# Design review: an antibody Fv against prostaglandin E synthase 3

The target was prostaglandin E synthase 3, with this sequence: LFRQHARTLWYDRPKYVFMEFCVEDSTDVHVLIEDHRIVFSCKNADGVELYNEIEFYAKVNSKDSQDKRSCRSITCFVRKWKEKVAWPRLTKEDIKPVWLSVDFDNWRDWEGDEEMELAHVEHYAELLKKVSTKKPPPAMDDLDDDSDS

The starting Fv, numbered sequentially along each chain, was: VH: DVQLQESGPSLVKPSQTLSLTCSVTGDSVSSNGWSWIRKFPGNRLEYMGYVYNAGSTYYNPSLKSRISITRDTSKNQYYLDLNSVTTEDTATYYCANLRLDYWGQGTLVTVSA VL: DIVLTQSPATLSVTPGNSVSLSCRASQSVINRLHWYQQKSHESPRLLIKAASERVSGIPSRFSGSGSGTDFTLSINSVETEDFGMYFCQQGFTDLMTFGGGTKLEIK

Modelled complex:
């Protein structure tokens, strides 16, 4: 209605939601990550102002979130408040903006891994009862191993 | 290795619902996203939509009023329902994963009276 | 919709020669452009992902280049098994789209 939007890609992992604002050679970049929303603004290479505001599906930990800029885009690492809960969408409302898409190249359904992890944790806890002590289950990698993609 | 196989009728009459099943082996239906694509006579490919985690879906806007993609995790299958078909829906239908790097063999569905 | 325009529509080549196939996007897809081969009576086979990344098991004579709107698939020293249809596909938007294809045929 008034502002142009940056094309935005997203995917999630157990601890983070990853977002990429696809703007080359941006200037005046501002990223505000709050517990329930993110606000992004910049100027593109032609000096056109771009503005995105997204209310998150669920609460995030804004203090543990960060953004990084490259010549090709701005990438945000948004720390989930409740870990290991897969987001079915980025947005609070089930209305998808036309400028927002799943990052298919990096997408992975890890939710089955959580069920596998829980079953493994329960088995390990059972073995510990036979030995005499309860200990925390072995740490499983909460950050996706494919983050280097 | 992931394998996908389409199944369903090869002939559907106009105004009926085309219903196809994709059987997945080598991966859990709940652990990936899944797509339907069709190829028309004349080699035009059209992306139809996907279903992914927690059952979230996306549908091609040109099909949105007629298409439904669902899954059944207990059977390790996902499905395409396309309502109110016409002869223009005649195509080879493919299931594939979300990234489109694993495809089924395709099934030709002809819509004719 | 992002329109992908492939050229040429048909490319006739003698085995052993090299070819280049073009895909042009109506707007930038950054590097989210993928190439597929489809032979008669087969399903599409992914060759190149993300503009230039050859998929495991794809012969090294296939390579991809480009970004933004202009993309090229190159086949060095075409072999008889390479004849068939080639499609580009963009995965930048949820409405993924395909090019119209280039038919590679024996001269």
């Amino acid at each position: 209605l008034f502002r142009q939007h940056a094309r935005t890609l997203w995917y999630d992992r157990p601890k983070y939601v990853f977002m990429e604002f696809c703007v080359e050679d941006s200037t005046d970049v501002h990223v505000l990550i709050e517990d329930h929303r993110i606000v992004f603004s910049c100027k593109n290479a032609d000096g056109v102002e771009l503005y995105n505001e997204i209310e998150f599906y669920a609460k995030v930990n804004s203090k543990d979130s960060q953004d990084k800029r490259s010549c090709r885009s701005i990438t945000c690492f948004v720390r989930k408040w409740k870990e290991k809960v897969a987001w079915p969408r980025l947005t609070k409302e089930d209305i998808k903006p036309v400028w927002l898409s799943v990052d298919f190249d990096n997408w992975r359904d890890w939710e089955g891994d959580e069920e596998m992890e829980l079953a493994h944790v329960e088995h390990y806890a059972e073995l510990l009862k036979k030995v005499s002590t309860k200990k925390p289950p072995p740490a499983m990698d909460d950050l996706d191993d494919d983050s280097d993609s | 290795d992931v394998q996908l196989q389409e199944s369903g009728p090869s002939l559907v009459k106009p105004s009926q619902t085309l219903s196809l099943t994709c059987s997945v082996t080598g991966d859990s239906v709940s652990s990936n996203g899944w797509s339907w694509i069709r190829k028309f006579p004349g080699n035009r490919l059209e992306y139809m939509g996907y279903v992914y985690n927690a059952g979230s879906t996306y549908y091609n806007p040109s099909l949105k009023s007629r298409i439904s993609i669902t899954r059944d995790t207990s059977k390790n299958q996902y499905y395409l329902d396309l309502n109110s078909v016409t002869t223009e829906d005649t195509a080879t239908y493919y299931c594939a994963n979300l990234r489109l790097d694993y495809w089924g063999q395709g099934t030709l569905v002809t819509v004719s009276a | 919709d992002i329109v992908l325009t492939q050229s040429p529509a048909t490319l006739s080549v003698t085995p052993g020669n090299s070819v280049s196939l073009s895909c042009r996007a109506s707007q930038s897809v950054i590097n989210r452009l993928h190439w597929y081969q489809q032979k008669s009576h087969e399903s599409p086979r992914l060759l190149i992902k993300a503009a230039s990344e050859r998929v495991s098991g794809i012969p090294s004579r296939f390579s991809g280049s480009g970004s933004g709107t202009d993309f090229t698939l190159s086949i060095n020293s075409v072999e008889t098994e390479d004849f068939g249809m080639y499609f580009c596909q963009q995965g930048f938007t949820d409405l993924m789209t395909f090019g119209g294809g280039t038919k590679l045929e024996i001269k």

All structures and binding effects described here were computed rather than measured, so however plausible, they remain predictions.

## Step 1: light G91→N

The predicted effect of light G91→N was positive. Glycine at this CDR-L3 position had only grazed target F104, whereas asparagine packed against the ring and formed a hydrogen bond to target D105. Elsewhere, heavy R99 gained a hydrogen bond to the backbone of target W107. A small amide probably suited this spot because it could fill space beside an aromatic residue while donating a hydrogen bond to the neighbouring acid. The change was carried forward.

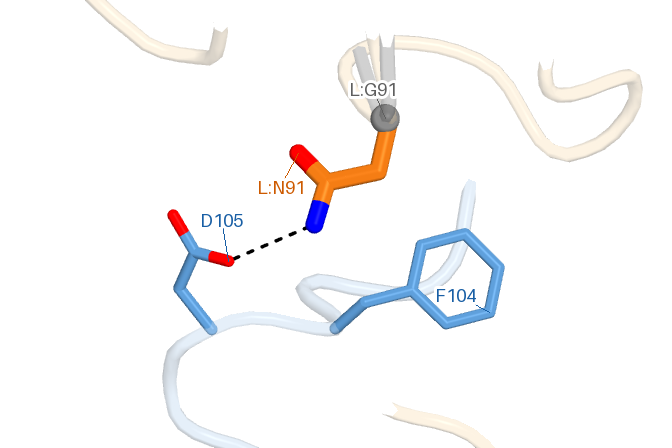
Light G91→N, with the old residue in gray, the new side chain in orange and target F104 and D105 in blue. Dashes in these pictures mark polar contacts in a single prediction; some don't hold up in repeat predictions, and the text doesn't count them.

## Step 2: light T93→A

With light T93→A, the design came out behind the best design so far in the prediction. Both residues made only glancing contact from CDR-L3 with target R7, S101 and F104. Light H34 even gained a hydrogen bond to target D105, and light D94 gained packing against target K96, so the contacts did not explain the loss. Threonine's branched side chain may have helped to shape the loop. Threonine was kept.

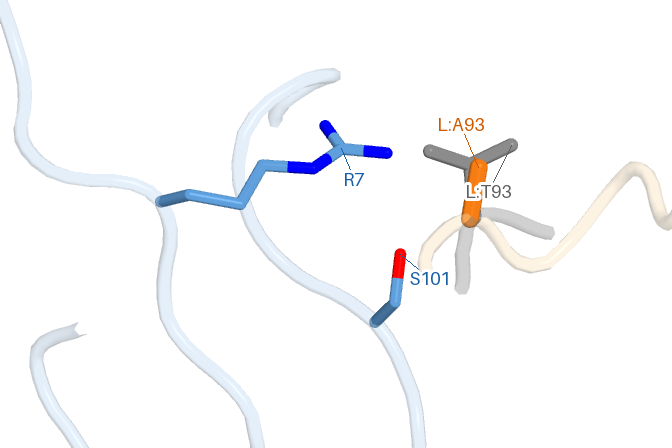
Light T93→A beside target R7 and S101.

## Step 3: heavy S31→K

Heavy S31→K reduced predicted binding. The CDR-H1 serine had lain at the fringe of target W107 and D109, and the longer lysine rested against target E111 without forming a salt bridge. Heavy N53 and A54 gained packing with target P88, as did heavy R99 with target W107, but heavy S56 lost its hydrogen bond to the target P88 backbone. That loss may have outweighed the added packing. The change was dropped.

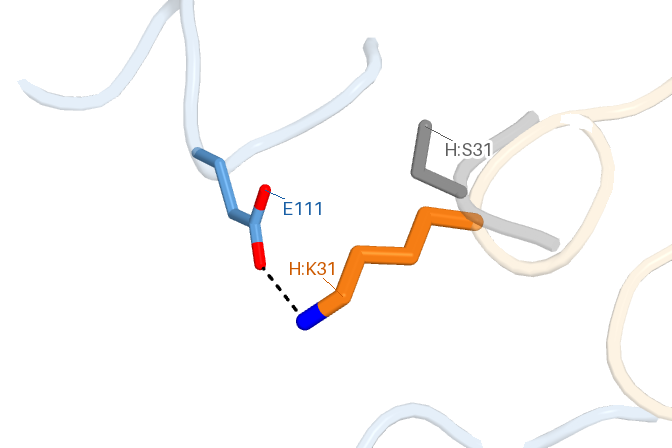
Heavy S31→K near target E111, with the old binder laid onto the new pose.

## Step 4: heavy Y52→R, light I30→M and light M96→Q

Together, heavy Y52→R, light I30→M and light M96→Q came out far ahead in the prediction.

In CDR-H2, tyrosine had packed against target W10, V102 and W107 and hydrogen-bonded to the last of these. Arginine stayed against both tryptophans and hydrogen-bonded to the backbone of target P88 instead. Its flat, charged tip can lie on aromatic rings and donate hydrogen bonds to carbonyls, a plausible match for this site.

In CDR-L1, isoleucine had scarcely reached target C22 and E24, while the longer, more flexible methionine settled against target C22 and R72. In CDR-L3, glutamine touched target F104 as methionine had. Heavy A54 also gained packing with target P88 and light H34 a hydrogen bond to target D105, while heavy N32 lost its packing with target W107. The gain could not be assigned to any one change, and all three were carried forward.

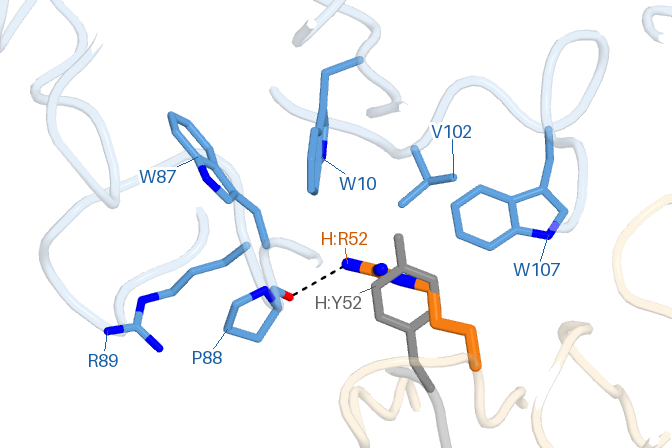
Heavy Y52→R among target W10, W87, P88, R89, V102 and W107.

## Step 5: heavy G33→E, heavy Y102→E and light R32→L

The combination of heavy G33→E, heavy Y102→E and light R32→L had a strongly negative predicted effect. The Fv could not be placed reliably on the target, so only the old contacts offered clues. Light R32, in CDR-L1, had formed salt bridges with target E20, D103 and D105, which leucine could not supply. Heavy G33 had brushed target W107 and D109, where a glutamate risked repulsion, and heavy Y102 had made no consistent contact. Removing a positive charge and adding two negative ones opposite an acidic surface was a likely cause, although no change was isolated. None was kept.

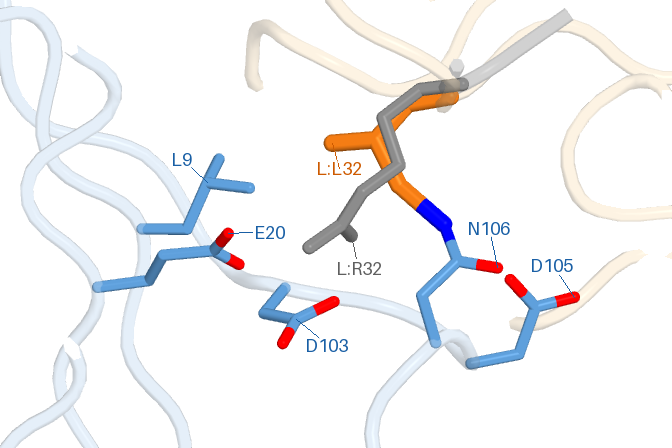
Light R32→L with target L9, E20, D103, D105 and N106.

## Step 6: heavy R99→M, light N91→Y and light Q96→M

Predicted binding was essentially unchanged by heavy R99→M, light N91→Y and light Q96→M. Heavy position 99, in CDR-H3, traded a hydrogen bond to the target W107 backbone for packing against target F104. Light Y91 retained asparagine's contact with target F104 and its hydrogen bond to target D105, and also leaned on that aspartate. Light M96 remained against target F104.

Meanwhile, heavy R52 lost its packing with target W10, and light H34 its hydrogen bond to target D105. Gains and losses may have cancelled. The design from step 4 remained the best so far.

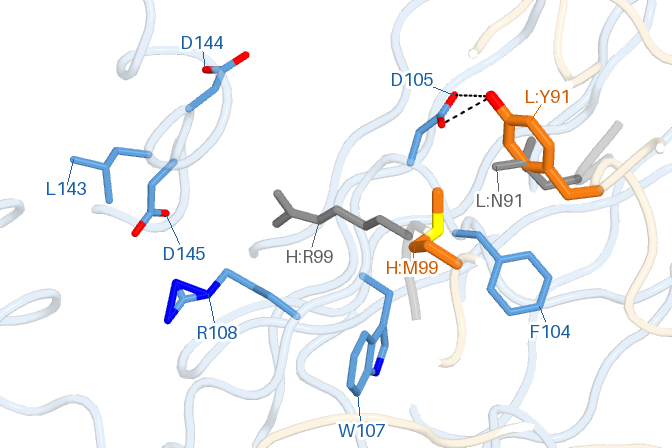
Light N91→Y and heavy R99→M with target residues including F104, D105, W107 and R108.

## Step 7: heavy R52→W

The heavy R52→W variant was inferior by the score. Tryptophan covered target W10, V102 and W107, much as the original tyrosine had, but lacked arginine's hydrogen bond to the target P88 backbone. Heavy S56 also lost both its hydrogen bond and its packing with that proline, although heavy Y50 gained a hydrogen bond to target K96. This suggested that holding the target loop around P88 mattered more than adding aromatic surface. Arginine stayed.

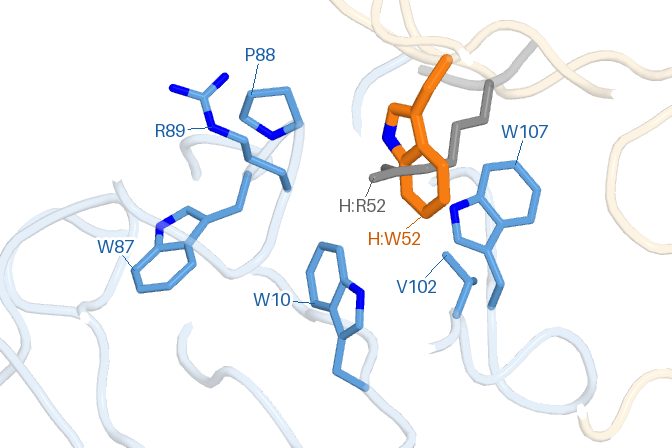
Heavy R52→W among target W10, W87, P88, R89, V102 and W107.

## Step 8: heavy Y50→F

Heavy Y50→F came out about level with the best design so far in the prediction. Either ring packed from CDR-H2 against target F104. The tyrosine had hydrogen-bonded to target K96 in the starting design but no longer did so by this stage, which probably explained why its hydroxyl was dispensable. The change was not adopted.

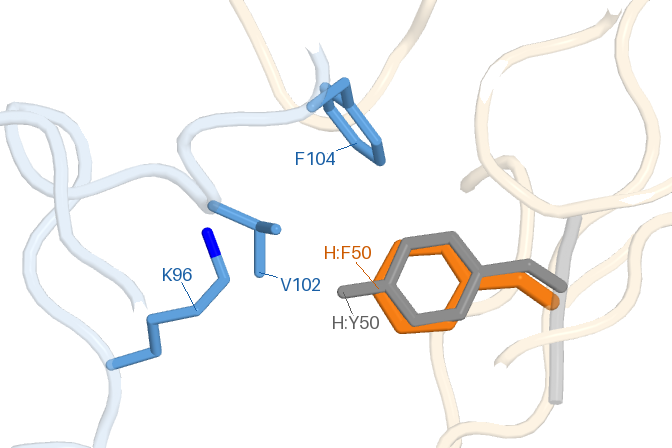
Heavy Y50→F beside target K96, V102 and F104.

## Step 9: light D94→G

Predicted binding was reduced by light D94→G. This CDR-L3 aspartate had formed a salt bridge with target K96 and a hydrogen bond to the target V102 backbone. It had also packed against target S101 and bonded to it through its own backbone. Glycine kept only faint contact with target S101 and F104, and a new hydrogen bond from the light F92 backbone to target S101 apparently did not compensate. Glycine may also have loosened the loop. Aspartate was retained.

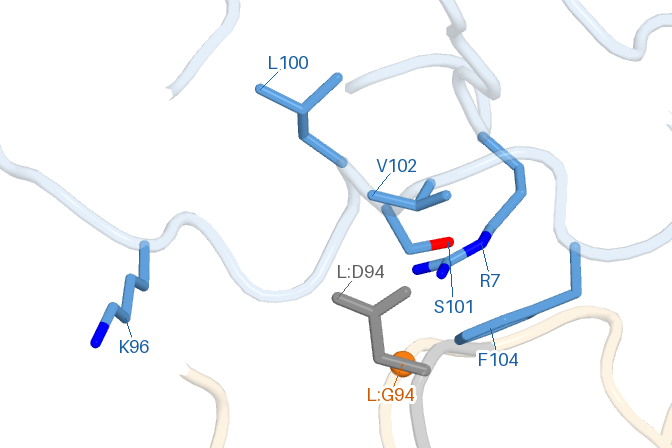
Light D94→G with target R7, K96, L100, S101, V102 and F104.

## Step 10: heavy L98→V

For heavy L98→V, the predicted effect was negative. Both side chains packed from CDR-H3 against target F104 and W107, and heavy R52 gained contact with target V102, so no lost partner accounted for the result. Valine is shorter and branches nearer the backbone, and it may have fitted less snugly against the two rings. Leucine was kept.

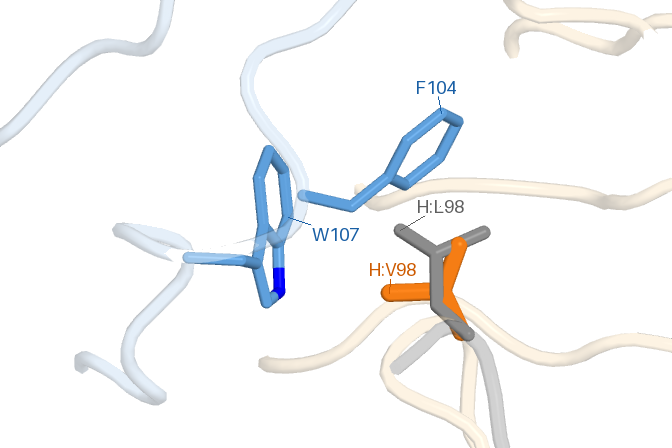
Heavy L98→V against target F104 and W107.

## Step 11: light F92→D

Light F92→D came out far behind in the prediction. The CDR-L3 phenylalanine had spread across target R7, L9 and C22. Aspartate still packed against the arginine and formed a salt bridge with it, but left the other two. Light R32 gained packing with target L9 while losing its salt bridges to target D103 and D105, and light H34 lost its hydrogen bond to the latter. One new ion pair seemed a poor exchange for a covered nonpolar patch and an established polar network. The change was discarded.

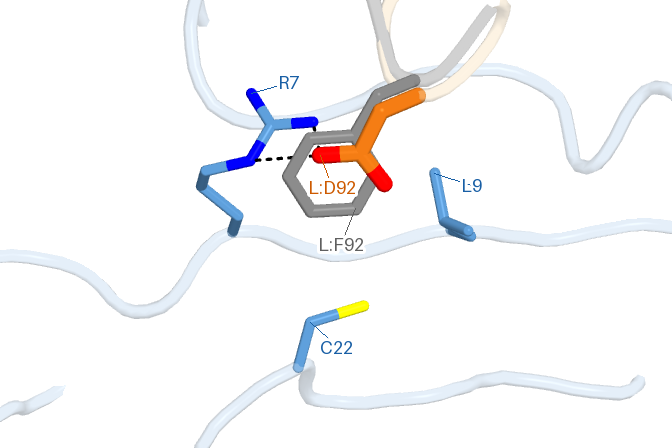
Light F92→D beside target R7, L9 and C22.

## Step 12: light T93→I

By the score, light T93→I was about equal to the best design so far. Threonine by now packed against target R7, and isoleucine did the same, although light H34 lost its hydrogen bond to target D105. Taken with the alanine in step 2, this suggested that the position benefited from a branched side chain but did not need a hydroxyl. Threonine remained in place.

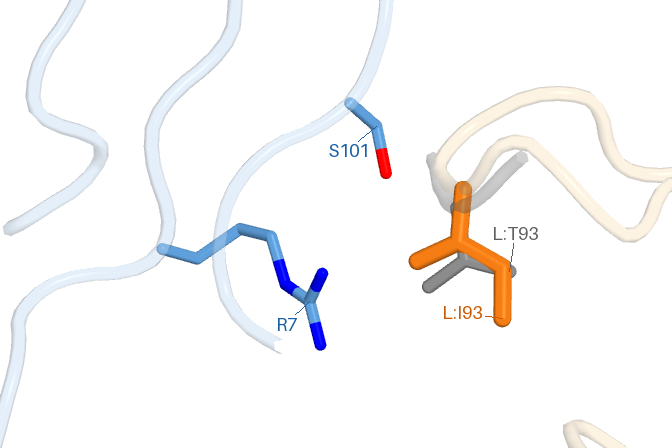
Light T93→I beside target R7 and S101.

## Step 13: heavy G33→R

Heavy G33→R had a negative predicted effect. Where the CDR-H1 glycine had hardly met the target, arginine packed against target W107 and formed a salt bridge with target D109. These favorable-looking contacts did not account for the outcome. The loop may have depended on glycine's small size or backbone freedom, a reading also compatible with the glutamate in step 5, though other changes confounded that test. Glycine was kept.

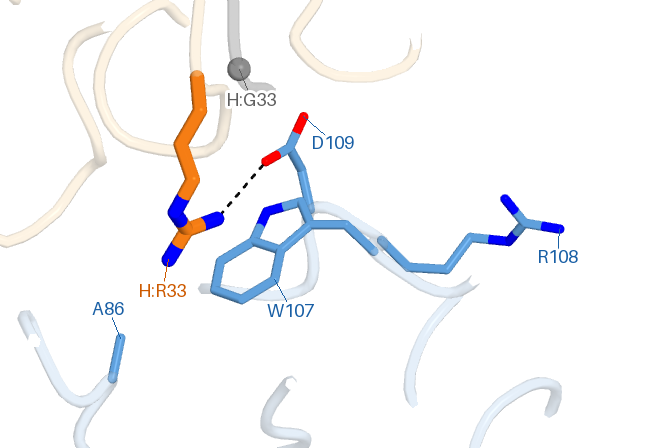
Heavy G33→R with target A86, W107, R108 and D109.

## Step 14: heavy N32→D, heavy Y50→H and light T93→V

Heavy N32→D, heavy Y50→H and light T93→V together left predicted binding about unchanged. The CDR-H1 asparagine had packed against target D109 and hydrogen-bonded to it, while aspartate made only marginal contact, perhaps because like charges repel. Histidine preserved the ring contact with target F104, and valine, another branched residue, stayed against target R7. Heavy R52 lost its packing with target W10, and light H34 its hydrogen bond to target D105. The set appeared tolerated, though opposing effects could have been hidden within it, and it was not carried forward.

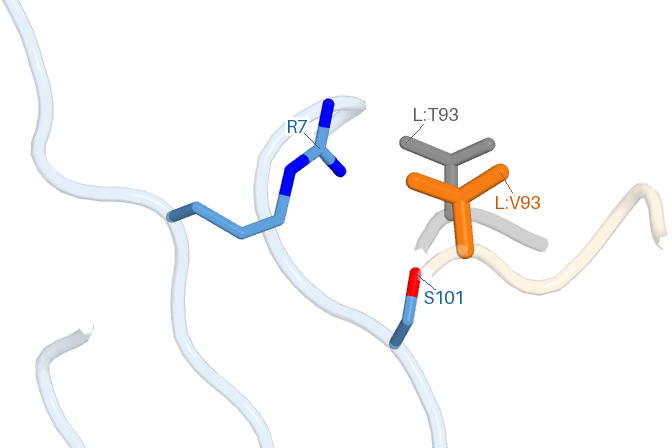
Light T93→V beside target R7 and S101.

## Step 15: heavy A54→T

Predicted binding was improved by heavy A54→T. Like alanine, threonine packed from CDR-H2 against target A86 and P88, and the contact differences lay nearby. Heavy R52 gained a salt bridge with target D12 and gave up packing with target W107, which heavy N32 took up again. The slightly larger side chain may have adjusted how the loop sat, bringing the arginine to an acidic partner. The change was kept.

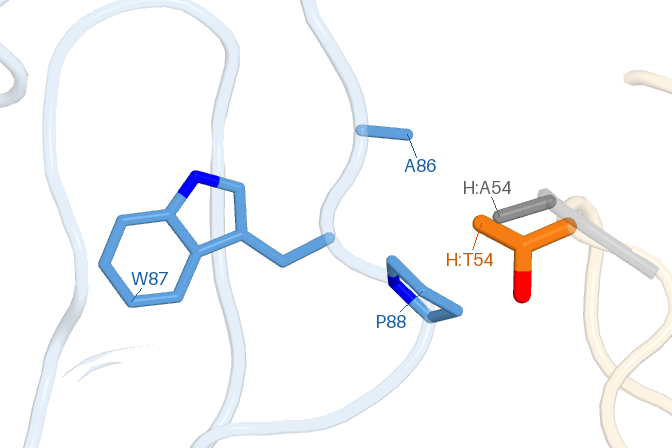
Heavy A54→T beside target A86, W87 and P88.

## The resulting design

The best design overall came from step 15 and was far superior to the start by the score. It carried heavy Y52→R and A54→T, with light I30→M, G91→N and M96→Q, and its interface was modelled with confidence.

Its sequence was: VH: DVQLQESGPSLVKPSQTLSLTCSVTGDSVSSNGWSWIRKFPGNRLEYMGYVRNTGSTYYNPSLKSRISITRDTSKNQYYLDLNSVTTEDTATYYCANLRLDYWGQGTLVTVSA VL: DIVLTQSPATLSVTPGNSVSLSCRASQSVMNRLHWYQQKSHESPRLLIKAASERVSGIPSRFSGSGSGTDFTLSINSVETEDFGMYFCQQNFTDLQTFGGGTKLEIK

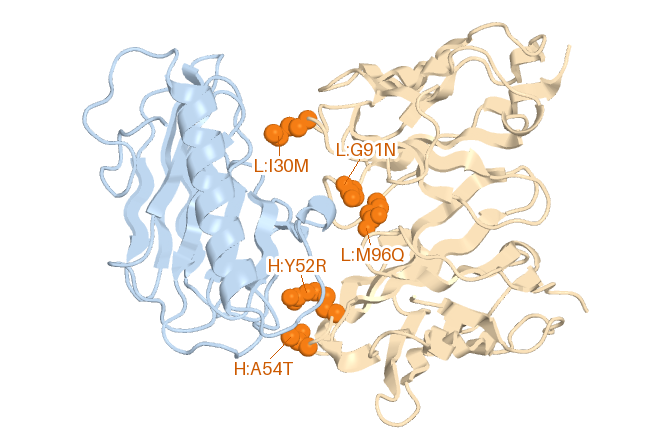
The whole final complex, with the target in pale blue, the binder in pale orange and side chains that differ from the start as orange spheres.

## What the predictions favored for this target

The predictions favored close packing around target F104 and W107. Leucine at heavy 98 met both rings and outperformed valine. Heavy 50 accepted tyrosine or phenylalanine, and histidine within a combination. Light 91 did better with asparagine than glycine, reaching both target F104 and D105, while light 96 contacted target F104 as either glutamine or methionine.

Around this core, the favored designs matched the target's charges: light R32 faced target E20, D103 and D105, light D94 faced target K96, and heavy R52 faced target D12. Heavy R52 also hydrogen-bonded to the backbone of target W87 and P88, a loop further held by the small polar residues heavy T54 and S56. The patch at target R7, L9 and C22 strongly favored phenylalanine over aspartate at light 92, with light M30 packed alongside. Light 93 appeared to prefer a branched side chain.

The predictions argued against shrinking light 93, light 94 or heavy 98, and against tryptophan at heavy 52. Removing light R32 while adding acids to the heavy chain was especially costly. New contacts alone were no guarantee of progress, since lysine at heavy 31 and arginine at heavy 33 each reached an acidic target residue and still reduced predicted binding.